# Nanobody mutants against a bacterial VWFA domain protein

A phenylalanine with arginines close by is the most distinctive feature of this site: a greasy aromatic ring beside strong positive charge. The target is a VWFA domain-containing protein from Bacteria, and the binder is a nanobody, a single antibody domain that reaches its target mainly through three loops, CDR1, CDR2 and CDR3. VWFA domains are widespread and often take part in protein-protein contacts. Structures and binding effects alike are computed, read from how a structure prediction model rates the interface; nothing here is measured.

Target sequence: MLGAFALVSFLAAAAGGAWAADRAEVDLELILAVDVSGSIDEDEGRLQREGYLRALTDPGVIRAIQAGRRKKIAIAYVEWAGYRWQRLVADWTLVQDTATARALTEKIKASERVAGPFTSLSGIIDYSVPLFGKAYKGHRQVLDISGDGPNNRGRPVALARDQAVAKGIVINGLPIINERPNPWGRMPMQHLDLYYRNCVVGGQGSFLVVARNFIDFARAVRRKLILEIVGTTPPGRPVLAAAQPSGVPHCDAFLRPTQNYEDY

Starting nanobody, the first reference: DVQLVESGGGLVQPGGSLRLSCAASGDTSRIGFMGWYRQAPGKQRELVATISRKGYTFYADSVKGRFTISRDNAKNTVYLQMNSLRPEDTAVYYCNAAFYDKYGPAEEYWGQGTLVTVSS

Predicted structure:
């Protein structure tokens, strides 16, 4: 009549709350931060979301999860655009097999993809940092940012990156190379992969995977997920082997020069 | 150029309602999103709601369930229906029009602002 309740009482003796001491341990806390800015058209947005849905249930991804010490990870899925424009589409979900992966994909499918204005890489970094370490206790904490444009709203991205890395969060990137002009003829940023490497990616063992276009997106997402999950096969030397220069001017080239970066 | 003209602000008691309007004119073909921001005295301007040209909406957490953004494409007008107003909703409300362009500096236009005061 009382045996099951004794464990809760002992764990509640921890300061601040019992569930903080009882959080399930996982090999990885992974936030998938997915750019939904308005220059991504409907066909590209469909390919983007379908790429994530297929990758999350991919047998190779499932095998990678099950090869870990704890055989489980936690995933949250966030769609983002401008400053303060973030949608937590799927809150932290335990993934350990095909059934739990499908449950996550059903959460994502239940929410309509909604595009937003502008692109705030600093915004999604700042939004994501406090999400880690609440629902689960991960051996590693990874923010995975996919997008097709530079930071053009909010505070300097390299500063946000460095502050997140200082808290032990690794930031990986999936720059999507889009060589199509937007509907008004403006060409995409040249060398978005170098921008991500210099301004967005950070932390020990961080890396990026380039999607050559939105048709290539599913391949890139699957590869990136497997590499993140196994955690023992980084693509060569860590991207951050050299010190990250602070205040790199090209990281901020697309912010408005006349306003407080936090006005929006 | 795009011009945005707001209207509908005023004084209202807590629990009351107001409807803000924003009419867009000029070269509106590039507008991808319209929205409302607000700035309370001594605070920074914050996002309230956005609506895309296709009608997709986004709301700040502080206003979800109380505010509704909508648009009338025939009039190039966006509305903010504000229900269950609270004193902390007191602010100057600004209409914003954002262009479809993430490949360069953010391009946007602002209205003049309309004051909403929620006071007993």
């Amino acid at each position: 009549m009382l045996g099951a309740f004794a464990l809760v009482s002992f764990l509640a003796a921890a300061a601040g709350g019992a569930w903080a001491a009882d959080r399930a341990e996982v090999d990885l806390e992974l936030i998938l931060a997915v750019d939904v800015s308005g220059s991504i058209d409907e066909d590209e947005g469909r390919l983007q979301r379908e790429g994530y849905l297929r990758a999350l249930t991919d047998p190779g991804v499932i095998r990678a999860i099950q090869a870990g010490r704890r055989k489980k990870i936690a995933i949250a899925y966030v769609e983002w655009a401008g400053y303060r424009w973030q949608r937590l589409v799927a809150d932290w979900t335990l993934v350990q097999d095909t059934a739990t992966a499908r449950a996550l994909t059903e959460k994502i499918k239940a929410s309509e993809r909604v595009a937003g204005p502008f692109t705030s890489l600093s915004g999604i970094i700042d939004y994501s940092v406090p999400l880690f370490g609440k629902a689960y206790k991960g051996h590693r904490q990874v923010l995975d940012i996919s997008g097709d444009g530079p930071n053009n709203r909010g505070r300097p991205v390299a500063l946000a990156r460095d502050q997140a890395v200082a808290k032990g969060i690794v930031i990986n990137g999936l720059p999507i190379i889009n060589e199509r002009p937007n509907p008004w003829g403006r060409m995409p940023m040249q060398h978005l992969d170098l921008y991500y490497r210099n301004c967005v990616v950070g932390g020990q063992g961080s890396f990026l995977v380039v999607a050559r276009n939105f048709i290539d997106f599913a391949r890139a997402v699957r590869r990136k997920l497997i590499l993140e999950i196994v955690g023992t096969t980084p693509p060569g030397r860590p991207v951050l082997a050299a010190a990250q220069p602070s205040g790199v001017p090209h990281c901020d080239a697309f912010l408005r020069p006349t306003q407080n970066y936090e006005d929006y | 150029d795009v011009q945005l003209v707001e209207s509908g602000g005023g004084l209202v008691q807590p629990g009351g309602s107001l409807r803000l309007s924003c009419a867009a004119s000029g070269d509106t073909s590039r507008i991808g999103f319209m929205g409302w921001y607000r700035q309370a005295p001594g605070k920074q301007r914050e996002l309230v709601a956005t609506i895309s040209r296709k009608g997709y909406t986004f709301y700040a957490d502080s206003v979800k369930g109380r505010f509704t953004i909508s648009r009338d494409n025939a009039k190039n007008t966006v509305y903010l229906q504000m229900n269950s107003l609270r004193p902390e909703d007191t602010a100057v409300y600004y209409c914003n029009a954002a262009f479809y362009d993430k490949y360069g500096p953010a391009e946007e236009y602002w209205g003049q602002g309309t004051l909403v005061t929620v006071s007993s």

Residues are counted sequentially along each chain, not by an antibody scheme. The distinctive phenylalanine is target Phe118, with Arg153 and Arg256 nearby. In the starting model, CDR3 covers this corner: binder Ala98, Ala106 and Glu108 lie against Phe118, and Glu108 forms salt bridges with both arginines. Binder Phe33 in CDR1 sits on Gly38, Ala115, Gly116 and Pro117 of the target. In CDR2, Phe58 covers Trp85 and Arg87, Thr50 hydrogen-bonds to Trp85, and Lys54 pairs with Glu42. Further along CDR3, Tyr100 rests on Trp184, while Asp101 and Glu107 both pair with Arg186.

Each mutant below is built on the reference of the moment and compared with it. A mutant that is predicted to do better becomes the next reference.

## Threonine in place of Ser29, isoleucine in place of Phe58, aspartate in place of Glu107

With threonine in place of Ser29, isoleucine in place of Phe58 and aspartate in place of Glu107, the mutant is predicted to be strongly damaging, and the starting design remains the reference. Ser29 only grazes target Trp184, whereas Phe58 covers Trp85 and Arg87, and Glu107 has a salt bridge with Arg186. The mutant is not placed reliably, so its new contacts cannot be read. Loss of the aromatic ring at position 58 is a possible reason, but the three mutations are not separated.

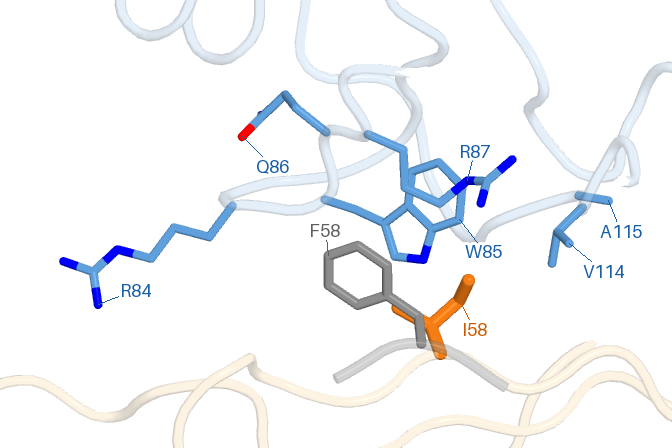
Isoleucine in place of Phe58, with the old side chain in gray, the new one in orange, and target residues including Trp85 and Arg87 in blue. The close-ups each come from a single predicted structure, whose polar contacts are dashed; the text follows the consensus of the predictions, so the two can differ.

## Leucine in place of Phe33 and Phe58

Leucine in place of Phe33, together with leucine in place of Phe58, is predicted to destabilize the complex severely; the reference does not change. Phe33 sits on the small patch made by target Gly38, Ala115, Gly116 and Pro117, and Phe58 on Trp85 and Arg87. Leucine is greasy too, but it is smaller and not aromatic, which may leave both surfaces less well covered. The model gives no dependable placement for the mutant, and this pair cannot show which position matters more.

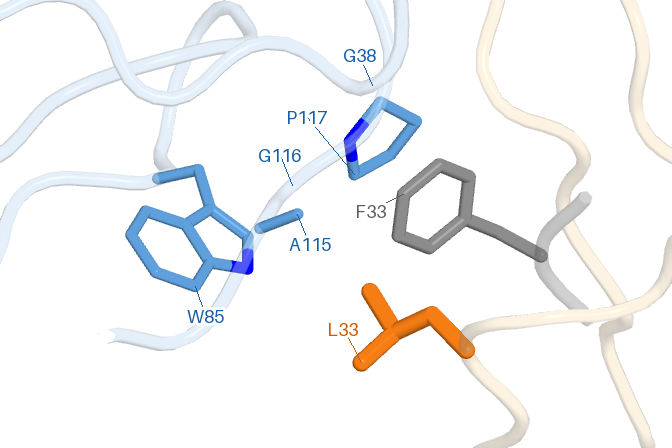
Leucine in place of Phe33, shown with target residues Gly38, Ala115, Gly116 and Pro117.

## Isoleucine in place of Phe33

Isoleucine in place of Phe33 is the only mutation here, and it is predicted to be strongly damaging. The reference stays. Phe33 is the CDR1 residue on target Gly38, Ala115, Gly116 and Pro117, and without it the model no longer settles on a trustworthy arrangement. Since isoleucine keeps the greasy character but not the ring, the likely inference is that this patch needs the size and flat aromatic shape of phenylalanine.

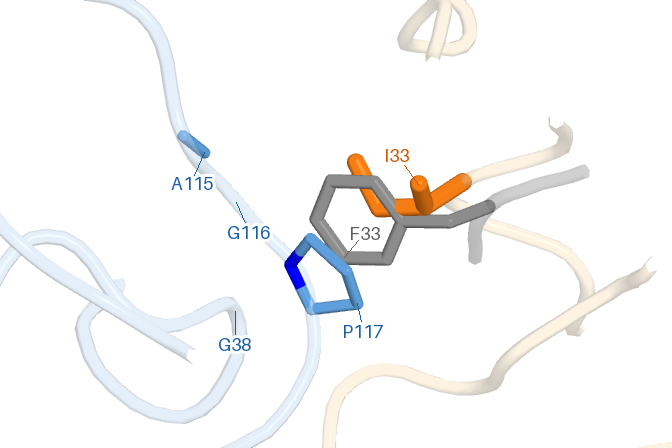
Isoleucine in place of Phe33, shown with target residues Gly38, Ala115, Gly116 and Pro117.

## Glutamate in place of Phe58, glycine in place of Ala106, aspartate in place of Glu108

This mutant has glutamate in place of Phe58, glycine in place of Ala106 and aspartate in place of Glu108. It is predicted to be strongly damaging, so the reference is kept. In the reference, Phe58 covers target Trp85 and Arg87; Ala106 touches Phe118 and its backbone hydrogen-bonds to Arg256; Glu108 touches Phe118 and pairs with Arg153 and Arg256. The mutant's own contacts are too uncertain to use. Putting a charged side chain where an aromatic one covers Trp85 may be costly, though either CDR3 mutation could also contribute.

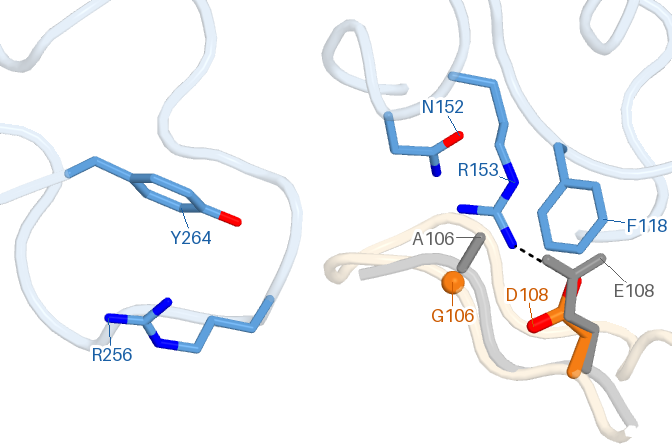
Aspartate in place of Glu108 and glycine in place of Ala106, shown near target residues Phe118, Arg153 and Arg256.

## Glutamate in place of Ala106

Glutamate in place of Ala106 is predicted to be advantageous, and this mutant becomes the reference. Ala106 lies in CDR3 against target Phe118, with a backbone hydrogen bond to Arg256. Glu106 still touches Phe118, its side chain adds a hydrogen bond to the Phe118 backbone, and its own backbone now bonds to Arg153 instead. Elsewhere, Glu107 gives up its salt bridge with Arg186. The added polar contact may account for the gain, though the contacts shift in both directions.

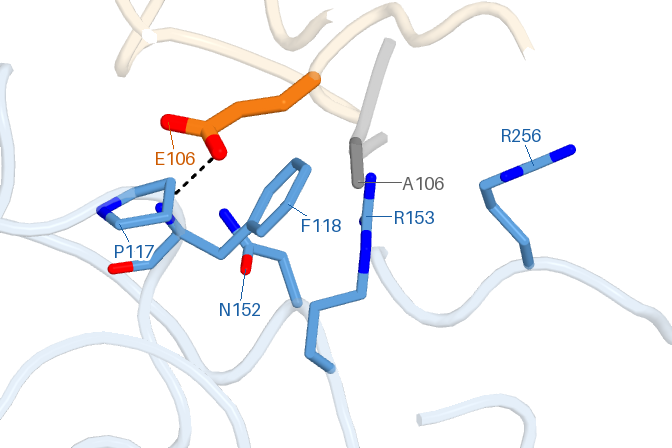
Glutamate in place of Ala106, shown with target residues Phe118, Arg153 and Arg256.

## Lysine in place of Thr50

Lysine in place of Thr50 is predicted to destabilize the complex severely, and the Glu106 design remains the reference. Thr50, in CDR2, is a small residue that hydrogen-bonds to target Trp85 and touches Pro117. Lysine is much longer and carries a positive charge, and it probably does not fit beside these largely nonpolar neighbors. The mutant has no reliable placement to show where the new side chain would go.

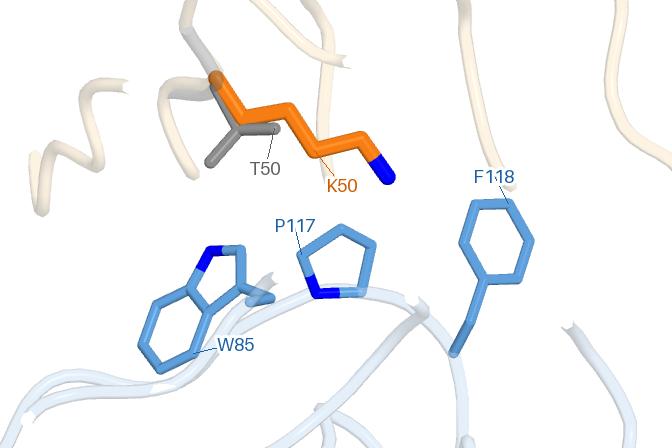
Lysine in place of Thr50, laid onto the reference pose, with target residues Trp85, Pro117 and Phe118.

## Glutamine in place of Phe33, tyrosine in place of Lys102, glycine in place of Glu108

Glutamine in place of Phe33, tyrosine in place of Lys102 and glycine in place of Glu108 make a mutant that is predicted to be strongly damaging; the reference holds. Phe33 occupies the Gly38 and Pro117 patch. Lys102 touches target Ser39 and pairs with Asp148. Glu108 contacts Phe118, pairs with Arg153 and Arg256, and hydrogen-bonds to Tyr264. The three mutations together take away an aromatic ring and two charges that have opposite partners on the target, a plausible reason for the loss, but the share of each is unknown. The model is unsure of the mutant's pose.

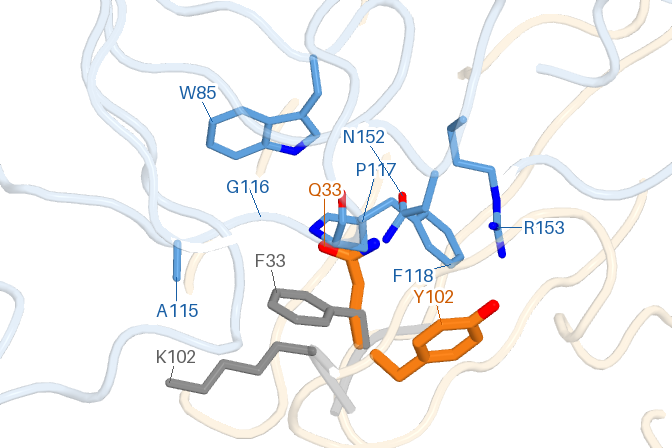
Tyrosine in place of Lys102 and glutamine in place of Phe33, laid onto the reference pose, with target residues including Ala115, Gly116 and Pro117.

## Leucine in place of Phe58, serine in place of Gly104

With leucine in place of Phe58 and serine in place of Gly104, the mutant is predicted to be strongly damaging, and the reference is unchanged. Phe58 again covers target Trp85 and Arg87, while Gly104, in CDR3, makes only light contact with Arg186 and Phe254. The smaller, non-aromatic leucine may cover Trp85 poorly. Serine in place of glycine cannot be cleared of blame, however, and the uncertain pose does not help to decide.

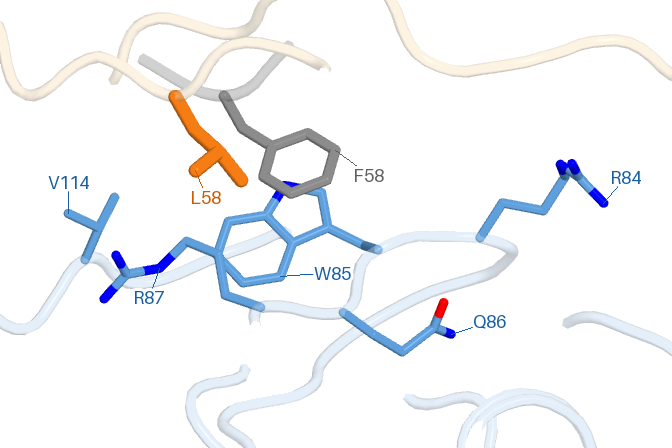
Leucine in place of Phe58, shown with target residues including Trp85 and Arg87.

## Phenylalanine in place of Tyr56, aspartate in place of Tyr100 and Glu106

Phenylalanine in place of Tyr56, aspartate in place of Tyr100 and aspartate in place of Glu106 are together predicted to be tolerated, with binding about level with the reference, which stays. Phe56 keeps the contacts of Tyr56 with target Glu112 and Val114. Asp100 remains on Trp184 but loses both the touch and the hydrogen bond to Gly38. Asp106 still meets Phe118, loses the hydrogen bonds of Glu106, and gains a salt bridge with Arg153. That new charge pairing may offset the losses.

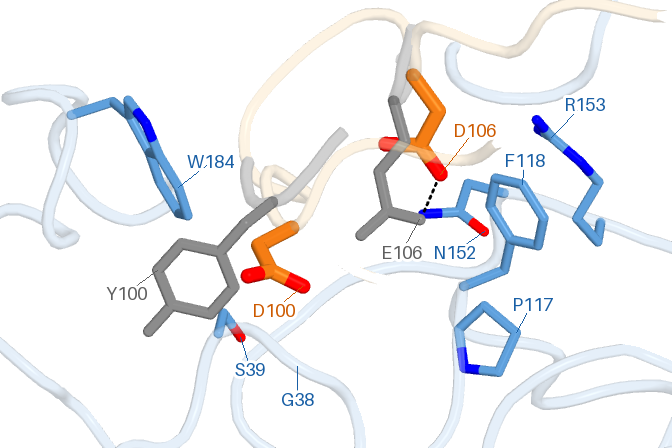
Aspartate in place of Glu106 and of Tyr100, shown with target residues including Gly38, Phe118, Arg153 and Trp184.

## Isoleucine in place of Phe58, methionine in place of Ala98

Isoleucine in place of Phe58 with methionine in place of Ala98 is predicted to destabilize the complex severely. The reference remains in place. Phe58 covers target Trp85 and Arg87, and the small Ala98 lies against Phe118. Isoleucine removes the aromatic ring, and methionine puts a bulkier side chain near Phe118; either could be the cause. The mutant's contacts cannot be trusted enough to choose between them.

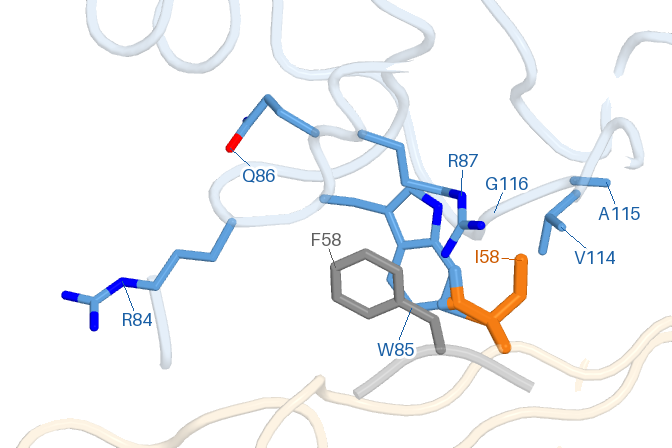
Isoleucine in place of Phe58, shown with target residues including Trp85, Arg87 and Val114.

## Serine in place of Tyr56, glycine in place of Tyr103, aspartate in place of Glu108

The mutant with serine in place of Tyr56, glycine in place of Tyr103 and aspartate in place of Glu108 is predicted to be advantageous, and it is the new reference. Ser56 gives up most of the contact with target Glu112 and Val114. Gly103 leaves the many neighbors of Tyr103, among them Pro181, Arg186 and Pro188, and only brushes Pro150, Met189 and Phe254. Asp108 keeps the salt bridges with Arg153 and Arg256, the bond to Tyr264 and the contact with Phe118. Lys102 gains a hydrogen bond to the Ser39 backbone. On balance contact is lost, so the contacts do not explain the gain, and no single mutation can be credited.

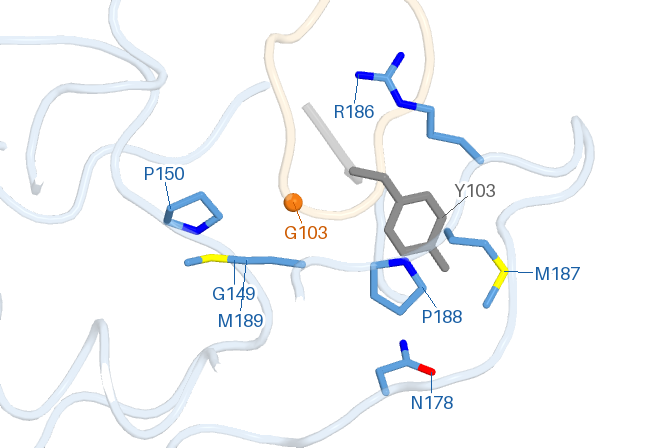
Glycine in place of Tyr103, shown with target residues including Pro150, Arg186, Pro188 and Met189.

## Arginine in place of Pro105

Arginine in place of Pro105 is predicted to stabilize the complex, and the mutant is carried forward as the reference. Pro105, in CDR3, only rests on target Phe254. Arg105 keeps that contact, its side chain hydrogen-bonds to the backbones of Ala253 and Leu255, and its backbone bonds to Arg153. The likely reason is that a long, polar side chain can form hydrogen bonds that proline's cannot.

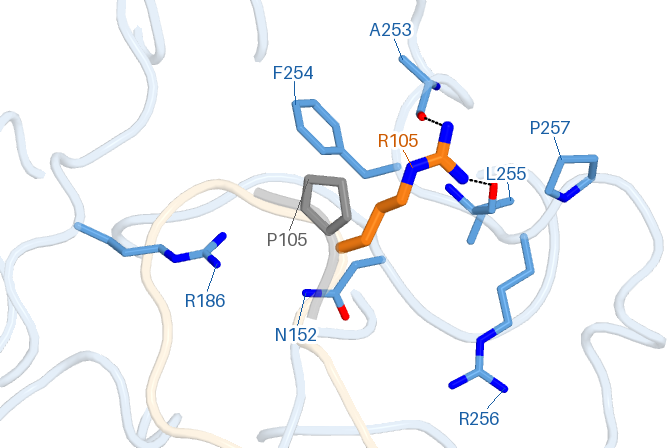
Arginine in place of Pro105, shown with target residues including Ala253, Phe254 and Leu255.

## Tyrosine in place of Asp108

Tyrosine in place of Asp108 is predicted to be damaging, plainly though not drastically, and the reference stays. Asp108 touches target Phe118 and pairs with Arg153 and Arg256. Tyr108 still lies against all three residues but has no negative charge, so both salt bridges go, which probably explains the loss. Nearby, Arg105 loses its backbone bond to Arg153, Glu106 its bond to the Phe118 backbone, and Asp101 its close contact with Arg186.

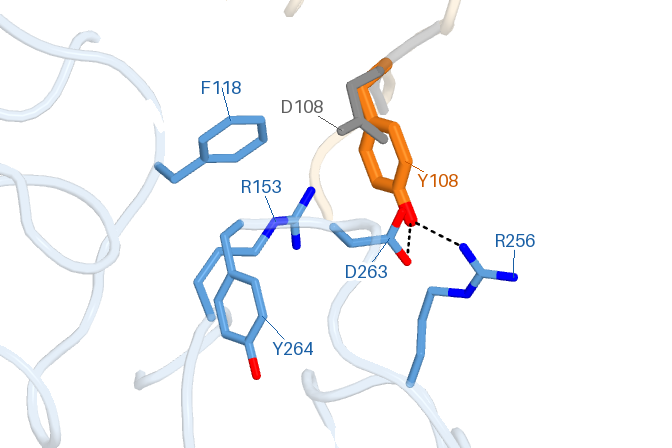
Tyrosine in place of Asp108, shown with target residues including Phe118, Arg153 and Arg256.

## Glutamate in place of Asp101

Glutamate in place of Asp101 is predicted to be tolerated: binding is practically unchanged, and the reference is kept. Asp101 lies against target Arg186 and forms a salt bridge with it. Glu101 has the same charge and a longer side chain, yet it loses the pairing and only skims Ser39, Asn182 and Arg186. The level result suggests that this salt bridge adds little to the predicted binding.

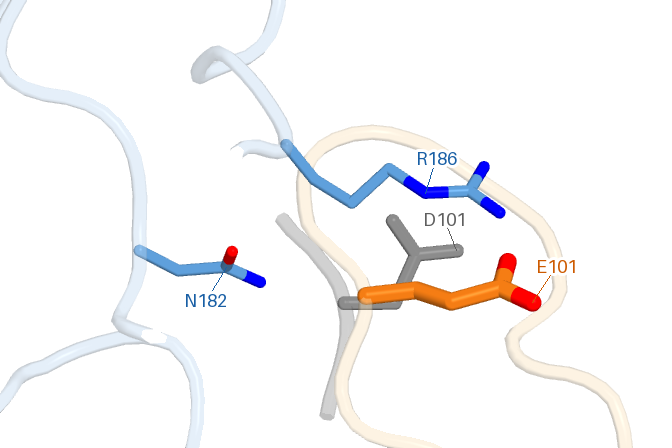
Glutamate in place of Asp101, shown with target residues Asn182 and Arg186.

## Isoleucine in place of Thr28, alanine in place of Glu106

Isoleucine in place of Thr28, with alanine in place of Glu106, is predicted to be advantageous, and this mutant becomes the reference. Position 28, in CDR1, has no steady contact with the target before or after. Ala106, the residue of the starting design, keeps the touch on target Phe118 and the backbone bond to Arg153 but loses the side-chain bond to the Phe118 backbone. Lys102 now reaches Arg186, while Asp101 retreats from it. These contacts do not explain the gain, and the two mutations are not separated. Glutamate at 106 helps in the original loop, so its value may depend on the surrounding sequence.

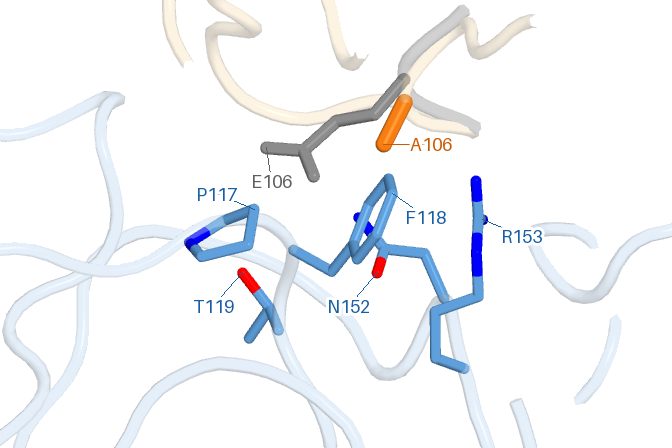
Alanine in place of Glu106, shown with target residues including Phe118 and Arg153.

## Phenylalanine in place of Arg105

Phenylalanine in place of Arg105 is predicted to be tolerated, about equal to the reference, which does not change. Arg105 hydrogen-bonds to the target's Ala253 backbone and lies on Phe254. Phe105 loses the bond but keeps Phe254, and an aromatic pairing there may make up for it. Around it, Asp101 gains a hydrogen bond to Asn152 and Ala106 a contact with the same residue, while Arg30 leaves Trp184 and Lys102 leaves Asn182.

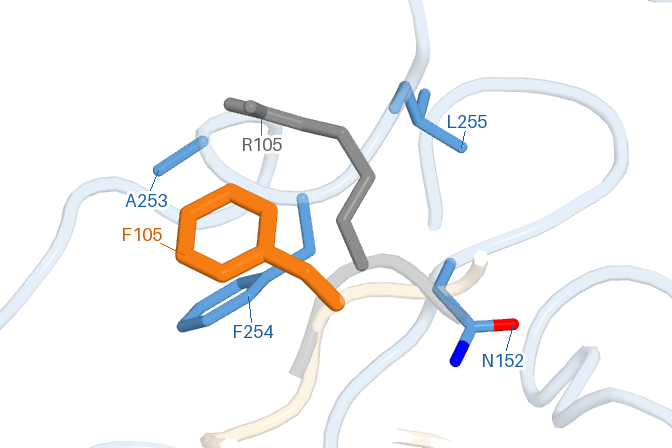
Phenylalanine in place of Arg105, shown with target residues Asn152, Ala253, Phe254 and Leu255.

## Serine in place of Asp101

Serine in place of Asp101 is predicted to be neutral, and the reference stands. Asp101 has a salt bridge with target Arg186; the uncharged Ser101 cannot form one and merely grazes Ser39. Lys102 also loses its contacts with Asn182 and Arg186. As with glutamate here, the prediction barely responds, which again suggests that the pairing with Arg186 is dispensable.

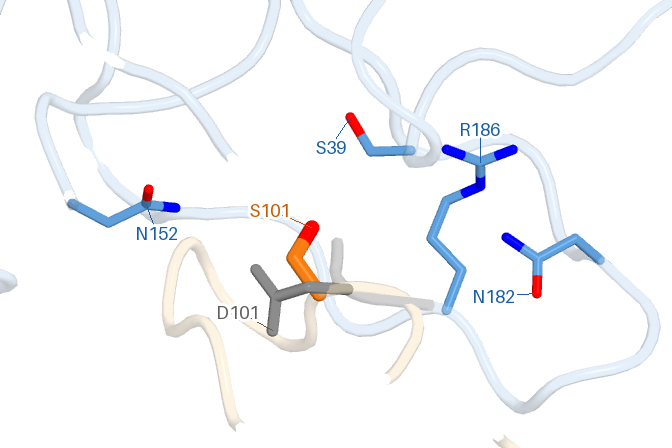
Serine in place of Asp101, shown with target residues including Ser39, Asn182 and Arg186.

## The best design

The best design overall is the mutant with Ile28 and Ala106. Compared with the starting nanobody it also carries Ser56, Gly103, Arg105 and Asp108, and it is predicted to bind far better. Whether it binds in reality is unknown.

Final nanobody: DVQLVESGGGLVQPGGSLRLSCAASGDISRIGFMGWYRQAPGKQRELVATISRKGSTFYADSVKGRFTISRDNAKNTVYLQMNSLRPEDTAVYYCNAAFYDKGGRAEDYWGQGTLVTVSS

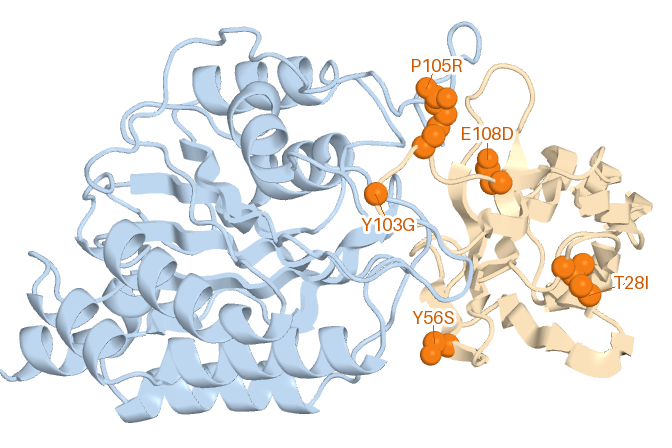
The whole final complex, with the target in pale blue, the nanobody in pale orange, and the side chains that differ from the start as orange spheres.

## What this target wants from a binder

The predictions favor an aromatic residue at position 33, on the patch of target Gly38, Ala115, Gly116 and Pro117. This is the clearest lesson: isoleucine alone is strongly damaging there, and the mutants with leucine or glutamine fail as well. Phenylalanine also looks best at 58, over Trp85 and Arg87, but every replacement there comes with another mutation, so the case is strong rather than closed. Between them, position 50 favors a small polar residue such as threonine and should not take lysine.

Around Phe118, the predictions favor a negative charge at 108 to pair with Arg153 and Arg256. Aspartate serves well in the final design, and tyrosine, which lacks the charge, is worse. Position 106 accepts alanine or glutamate, depending on context. At 105, arginine improves on proline, and phenylalanine does as well as arginine, so Phe254 can be met by a polar or an aromatic side chain.

Other positions are more forgiving or less certain. Position 101 tolerates aspartate, glutamate or serine, so a salt bridge to Arg186 is not worth much sacrifice. Serine at 56 and glycine at 103 belong to a favorable combination, but their separate effects are unknown, as is that of isoleucine at 28. Methionine at 98 and serine at 104 appear only in failing mutants that also change Phe58, so they remain doubtful rather than excluded. Lys54, which pairs with Glu42, is never varied, and keeping it is simply the cautious choice.